# Fitting a minibinder to a charged and aromatic surface

A surface that mixes charges with aromatic rings poses a chemical problem: a binder must cover the rings without cutting the charges off from water or a suitable partner. The target here, an ArnR1-like winged helix-turn-helix domain-containing protein from Nitrososphaerota, presents such a site. All structures and outcomes are computed rather than measured, with each effect judged by comparing predicted interfaces.

Target sequence: MSERWSPEDNETLWPWLLRGIYEMKGGVVGRTVLMTNVVEYIKAKNYWGNELELEKYLRINAGDSYRRNLYKITRWMIDRGFLRNHADFHEVSITRQGINMLGKHFPEFQ

Starting binder, 71 residues: SHRPTTPADPEDFAAMAAFLARSGATADEIRRDLAKYARELGVSLEDVLRDLRDNAPALRQAPAFLELLSQ

Predicted starting complex, target first:
Amino acid sequence: MSERWSPEDNETLWPWLLRGIYEMKGGVVGRTVLMTNVVEYIKAKNYWGNELELEKYLRINAGDSYRRNLYKITRWMIDRGFLRNHADFHEVSITRQGINMLGKHFPEFQ
Amino acid sequence: SHRPTTPADPEDFAAMAAFLARSGATADEIRRDLAKYARELGVSLEDVLRDLRDNAPALRQAPAFLELLSQ
């Protein structure tokens, strides 16, 4: 049985990663973050409770290496225009479209 | 960049390797993650590493990846 990363995993995770990116820079367009620091930020804030732990979810089908799955979701978000790639899909910034999509998913951000 | 191995997977091995190295992965961690991805796609890790060595020279700027290629 393969527990490989799927398109559904992208749909589950992108809002929370995008929220973390936004909060780490206070919504300032053009500021960059490192995606591994975003994961640590979200873990410290514990927005998800017991039902969805970002680090556990990112380890699906990857064993102990969450970095591979973090790459996959980050690239997916860049390909959809939510993020701008500054260096190797690891250093990113939120785009205007990303802020708009965040507001649609979390109404309190509008 | 080298060709993706499946149409449904937008990732490629060079971009993933660069991300892993940039995010602080060791040569062993990079090898392990590339091996898992290669297994998912039905290709050999040896062929992936040969392709990266030959066709992705920018990765040599990452010390962990350079170490991986020297193994």
């Amino acid at each position: 049985m393969s527990e490989r990363w799927s398109p559904e995993d992208n749909e589950t995770l992108w809002p929370w990663l995008l929220r973390g990116i936004y909060e780490m820079k206070g919504g300032v367009v053009g500021r960059t973050v490192l995606m591994t620091n975003v994961v640590e930020y979200i873990k410290a804030k514990n927005y998800w409770g017991n039902e969805l732990e970002l680090e556990k979810y990112l380890r699906i089908n990857a064993g102990d290496s969450y970095r591979r799955n973090l790459y996959k979701i980050t690239r997916w978000m860049i390909d959809r225009g939510f993020l701008r790639n500054h260096a190797d899909f690891h250093e990113v910034s939120i785009t205007r479209q990303g802020i708009n999509m965040l507001g649609k998913h979390f109404p309190e951000f509008q | 960049s080298h060709r993706p191995t499946t149409p449904a997977d937008p990732e490629d091995f060079a971009a993933m390797a660069a991300f892993l190295a940039r995010s602080g992965a060791t040569a062993d961690e990079i090898r392990r993650d590339l091996a898992k991805y290669a297994r998912e796609l039905g290709v050999s890790l040896e062929d992936v590493l040969r392709d990266l060595r030959d066709n992705a020279p920018a990765l040599r700027q990452a010390p962990a990846f350079l170490e991986l290629l020297s193994q």

The target displays R67, R68, L70, Y71, K72 and R75 on a helical stretch, beside a patch formed by D88, F89 and H90. The binder's first helix spans both regions, while its second lies mainly against the basic side chains. Each mutant is built from and compared with the baseline, the best design up to that point.

## The first helix and the target's basic side chains

The double replacement P10H+M16I underperforms the starting design in silico by a wide margin. In the baseline, binder P10 makes a backbone hydrogen bond to target R75, and M16 rests against target R68 and Y71. The mutant has no reliably predicted binding mode, so neither replacement can be singled out.

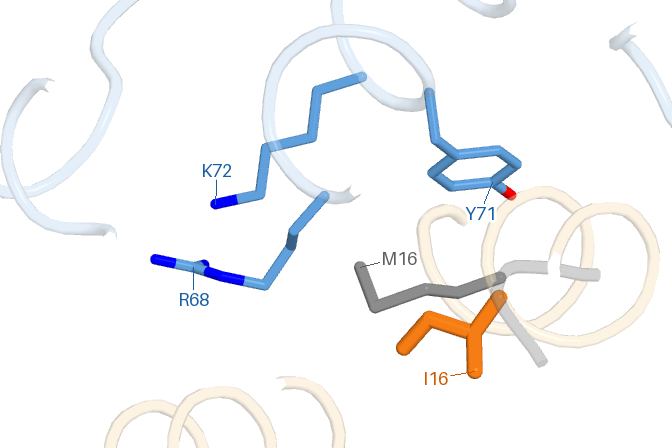
M16I is overlaid on the baseline pose, with the old side chain gray, the new one orange, and target R68, Y71 and K72 blue. Each close-up shows one of several predicted models, with close polar atoms joined by dashes; only those that persist from model to model count as bonds in the text.

P10F+D33Y also underperforms greatly. Binder D33, on the second helix, hydrogen-bonds to target S65 and lies against R68. Tyrosine adds bulk and removes a negative charge from basic surroundings, which may be costly. However, the mutant's placement is uncertain, and losing the proline could matter as well.

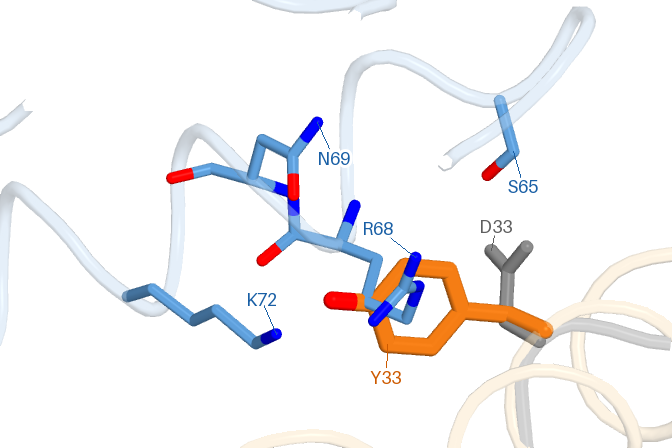
D33Y is superimposed on the baseline pose near target S65, R68, N69 and K72.

On its own, M16V underperforms heavily in silico. Methionine's long, flexible chain reaches target R68 and Y71, whereas the valine mutant yields no dependable complex. Valine, like the earlier isoleucine, branches next to the backbone, a shape that probably suits both this contact and the helix less well.

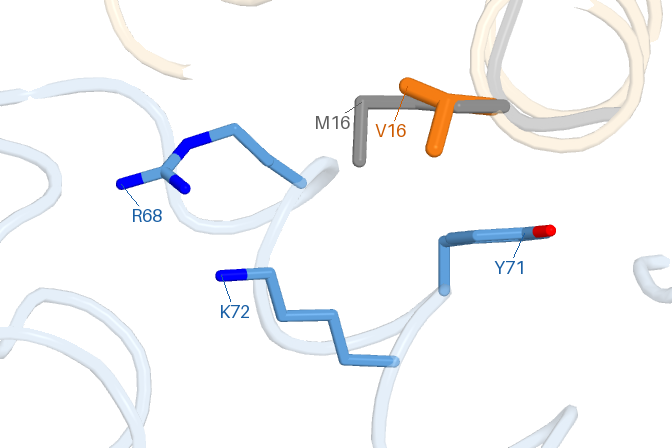
M16V is laid onto the baseline pose beside target R68, Y71 and K72.

Y37Q outperforms the baseline in silico by a large margin and is carried forward. On the second helix, a tyrosine lying against target K72 gives way to a glutamine that hydrogen-bonds to target R68. A slender amide that accepts hydrogen bonds plausibly suits these basic neighbors better than a bulky ring. Elsewhere, binder E40 gains contact with target R4, while binder P10 and K36 lose their hydrogen bonds to the target.

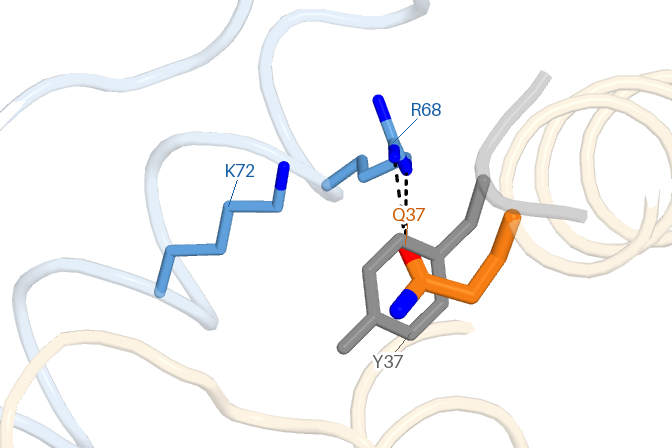
Y37Q is shown with target R68 and K72.

## The aromatic patch and its rim

With A15R, the mutant outperforms in silico and becomes the baseline. Alanine at this first-helix position touches target Y71 and F89; arginine keeps both contacts and extends to D88. Its charge may suit that acidic neighbor, although no salt bridge is predicted. Binder D12 also gains a backbone hydrogen bond to target Y71 and packing against Y71 and R75, while binder S23 loses a hydrogen bond to target R67.

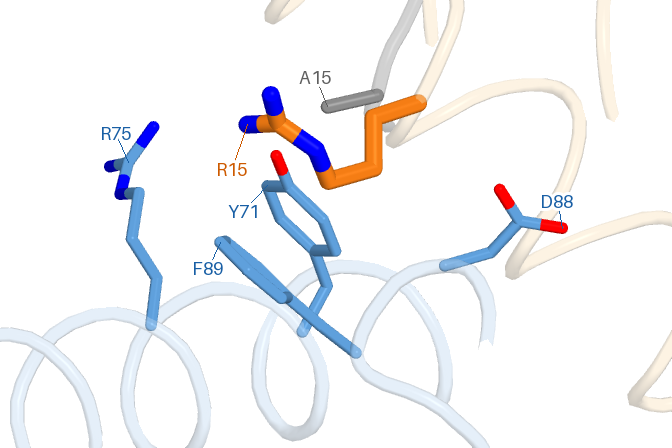
A15R appears among target Y71, R75, D88 and F89.

F19W underperforms severely in silico. Binder F19 sits at the center of the interface, surrounded by target R67, L70, Y71, F89 and H90. With tryptophan, the binder cannot be placed with confidence. The likely reason is size: a space that fits a single ring need not admit a fused pair, even though both are aromatic.

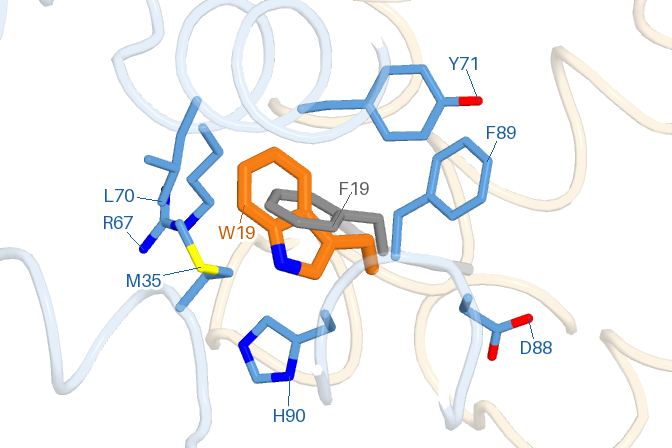
F19W is overlaid on the baseline pose amid target R67, L70, Y71, F89 and H90.

The replacement R15M underperforms the baseline. Methionine still meets target Y71 and F89 but loses D88, and binder D12 gives up its backbone hydrogen bond to target Y71. The contacts of binder S23 also rearrange. Since methionine touches the same residues as alanine did, arginine's advantage seems to come from its far-reaching, charged tip.

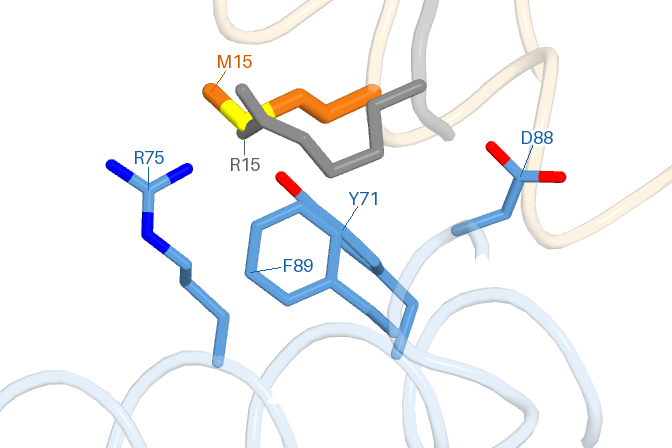
R15M is drawn with target Y71, R75, D88 and F89.

In silico, L20Y underperforms by a long way. Binder L20 lies against target R67, which also forms a salt bridge with binder E29. A larger ring with a polar hydroxyl might crowd this arrangement, though the predicted complex is too uncertain to show it.

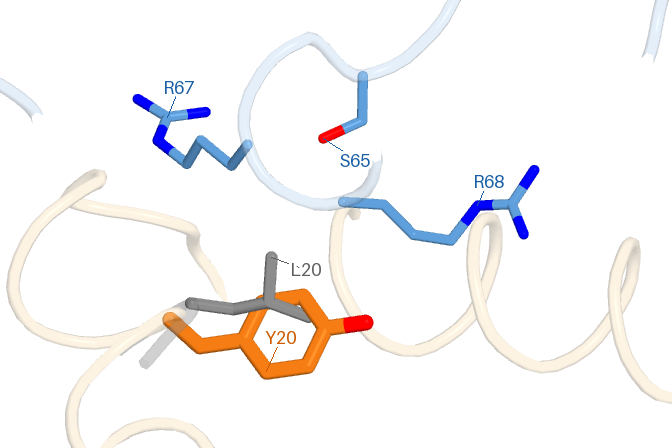
L20Y is laid onto the baseline pose near target S65, R67 and R68.

F19W+E40Y likewise underperforms greatly, with no trustworthy binding mode. Besides enlarging the central ring, it removes the carboxylate through which binder E40 forms salt bridges with target R68 and K72. Because F19W alone already causes a large drop, this mutant says little about E40Y except that it fails to compensate.

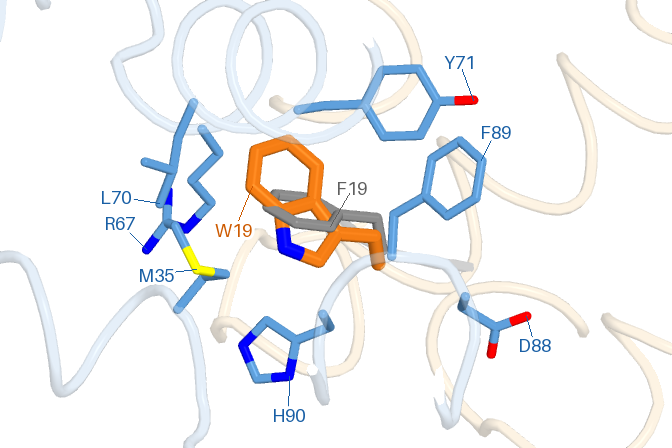
F19W from the double mutant is overlaid on the baseline pose with target R67, L70, Y71, F89 and H90.

## Charged contacts on both helices

Together, D12N+E40K underperform sharply in silico. In the baseline, binder D12 hydrogen-bonds to target Y71 and pairs with R75, while binder E40 pairs with target R68 and K72. Neutralizing one acid and reversing the other's charge should work against this basic surface. No reliable complex emerges, and the two effects cannot be separated.

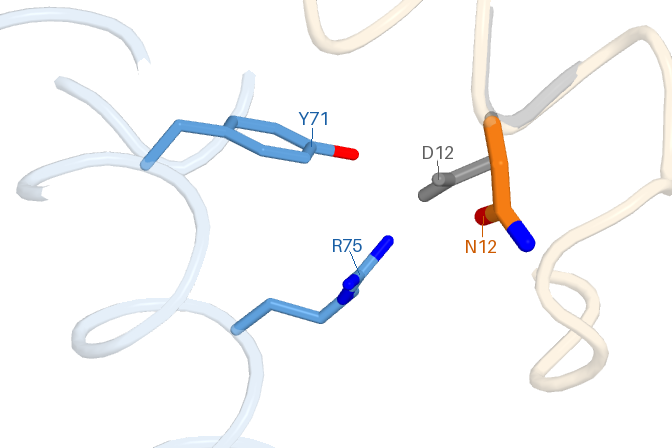
D12N is superimposed on the baseline pose beside target Y71 and R75.

K36A+A62Y outperforms the baseline in silico, and both replacements are kept. Binder K36 forms a salt bridge with target D64; alanine gives this up and rests against target R68. In a binder loop, the new Y62 only grazes target D88, where alanine had no steady contact. Binder S23 loses a hydrogen bond to target H90. Removing a positive charge near the target's arginine may outweigh the lost salt bridge, but neither replacement is tested alone.

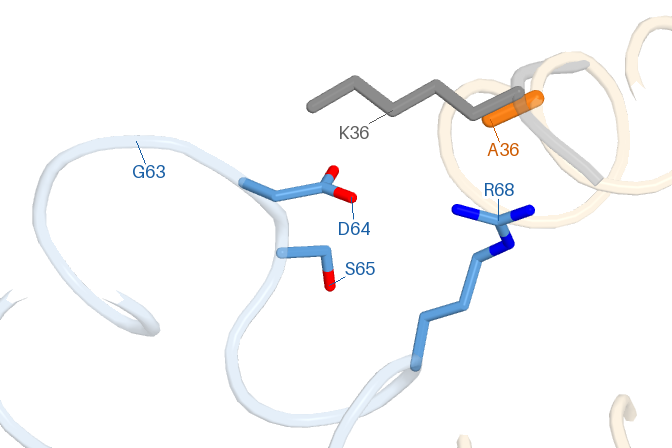
K36A is shown with target G63, D64, S65 and R68.

## The first helix across target Y71 and D88

M16F underperforms the new baseline drastically. Binder M16 now leans on target Y71, and phenylalanine in its place leaves the binder's position unresolved. Taken with the valine result, this suggests that hydrophobicity is insufficient here, and that the position favors a flexible, unbranched chain.

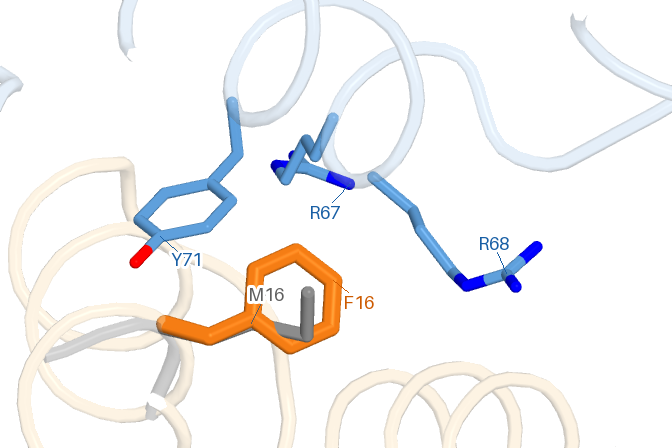
M16F is overlaid on the baseline pose near target R67, R68 and Y71.

For R15K+F19Q, the in silico underperformance is large. Lysine retains the charge of binder R15 but shortens the chain spanning target Y71, D88 and F89. Glutamine removes the central ring that meets target L70 and its aromatic neighbors. The latter is the more drastic chemical change, but with two replacements and no dependable structure, the cause remains open.

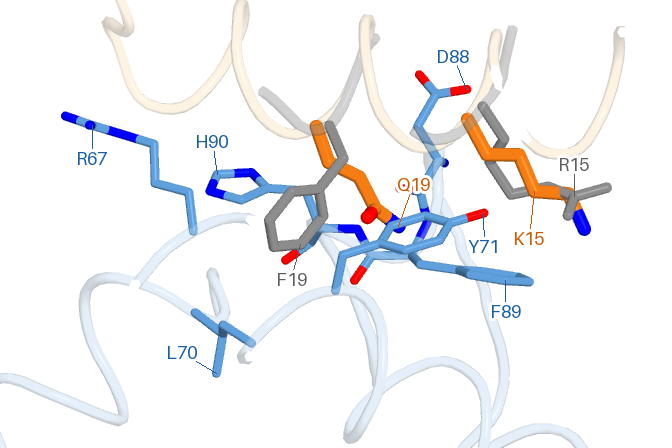
R15K+F19Q is laid onto the baseline pose with target R67, L70, Y71, D88, F89 and H90.

D12E underperforms in silico. Glutamate preserves the salt bridge to target R75, along with packing and a hydrogen bond to Y71, but the backbone hydrogen bond disappears. Binder R15 also loses target D88 and sits close to the like-charged R75, while binder S23 and A25 stop packing against target R67. One extra methylene group appears enough to shift contacts along the helix.

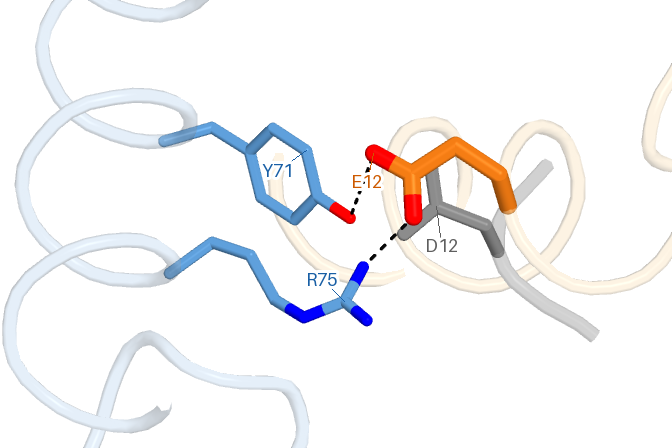
D12E is drawn beside target Y71 and R75.

The pair H2Y+R22E underperforms by a wide margin. Binder H2, in a loop, only brushes target D79, whereas binder R22 lies against target H90 and forms a salt bridge with D88. Glutamate would set one acid against another, making repulsion a plausible cause. The mutant has no credible placement, however, and H2Y may contribute.

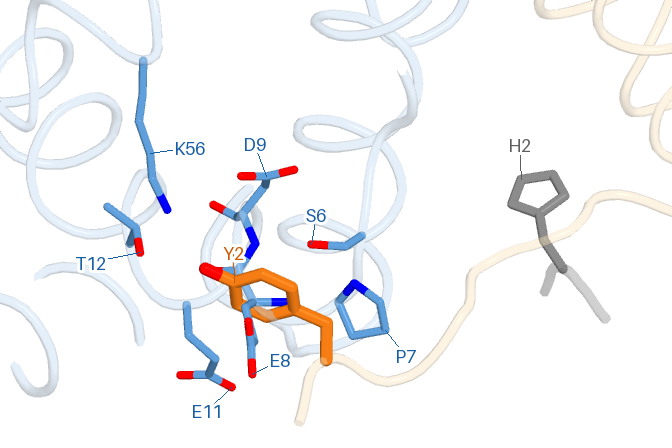
H2Y is overlaid on the baseline pose near target S6, P7, E8, D9, E11, T12 and K56.

D12G+A25S underperforms strongly in silico. Glycine loses the hydrogen bonds to target Y71 and the salt bridge to R75, keeping only a glancing contact with the ring. In the binder loop after the first helix, serine scarcely reaches target R67, against which alanine rested. Binder R15, R22 and S23 lose packing too. The missing carboxylate and glycine's flexibility probably matter, although the serine's share is unknown.

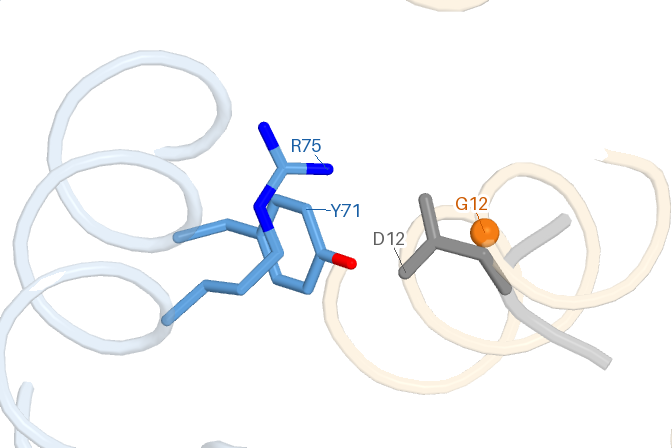
D12G is shown with target Y71 and R75.

## The interface as a whole

The best design carries A15R+K36A+Y37Q+A62Y. It far outperforms the start in silico, and its interface is predicted with confidence.

Final sequence: SHRPTTPADPEDFARMAAFLARSGATADEIRRDLAAQARELGVSLEDVLRDLRDNAPALRQYPAFLELLSQ

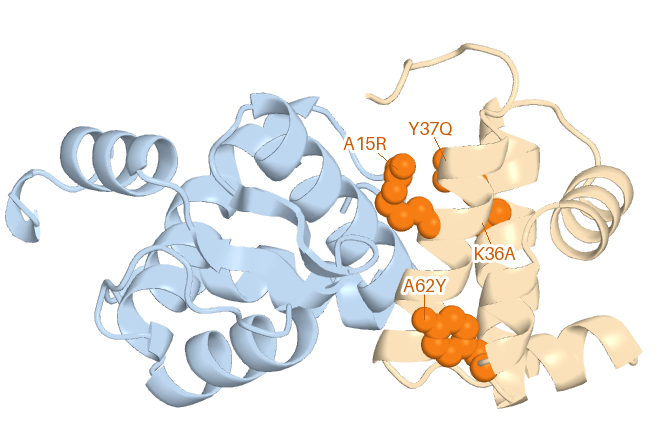
The final complex shows the target in pale blue and the binder in pale orange, with side chains that differ from the start as orange spheres.

The predictions favor a closely fitted nonpolar center on the binder's first helix: phenylalanine at 19 among the target's rings, methionine at 16 against target Y71, and leucine at 20 against target R67. Around it, they favor aspartate at 12 for target Y71 and R75, and arginines at 15 and 22 toward target D88.

On the second helix, the preferred residues complement the target's positive charges. Binder E29 pairs with target R67, and binder E40 with target R68 and K72. Binder D33 and Q37 hydrogen-bond to target S65 and R68, respectively. Alanine at binder position 36 is supported only in combination with tyrosine at 62.

The predictions argue against larger rings in the center, branching at 16, methionine at 15 and a longer acid at 12. Removing or reversing the charges at 12, 22, 33 and 40 also looks unfavorable, though that evidence comes entirely from double mutants.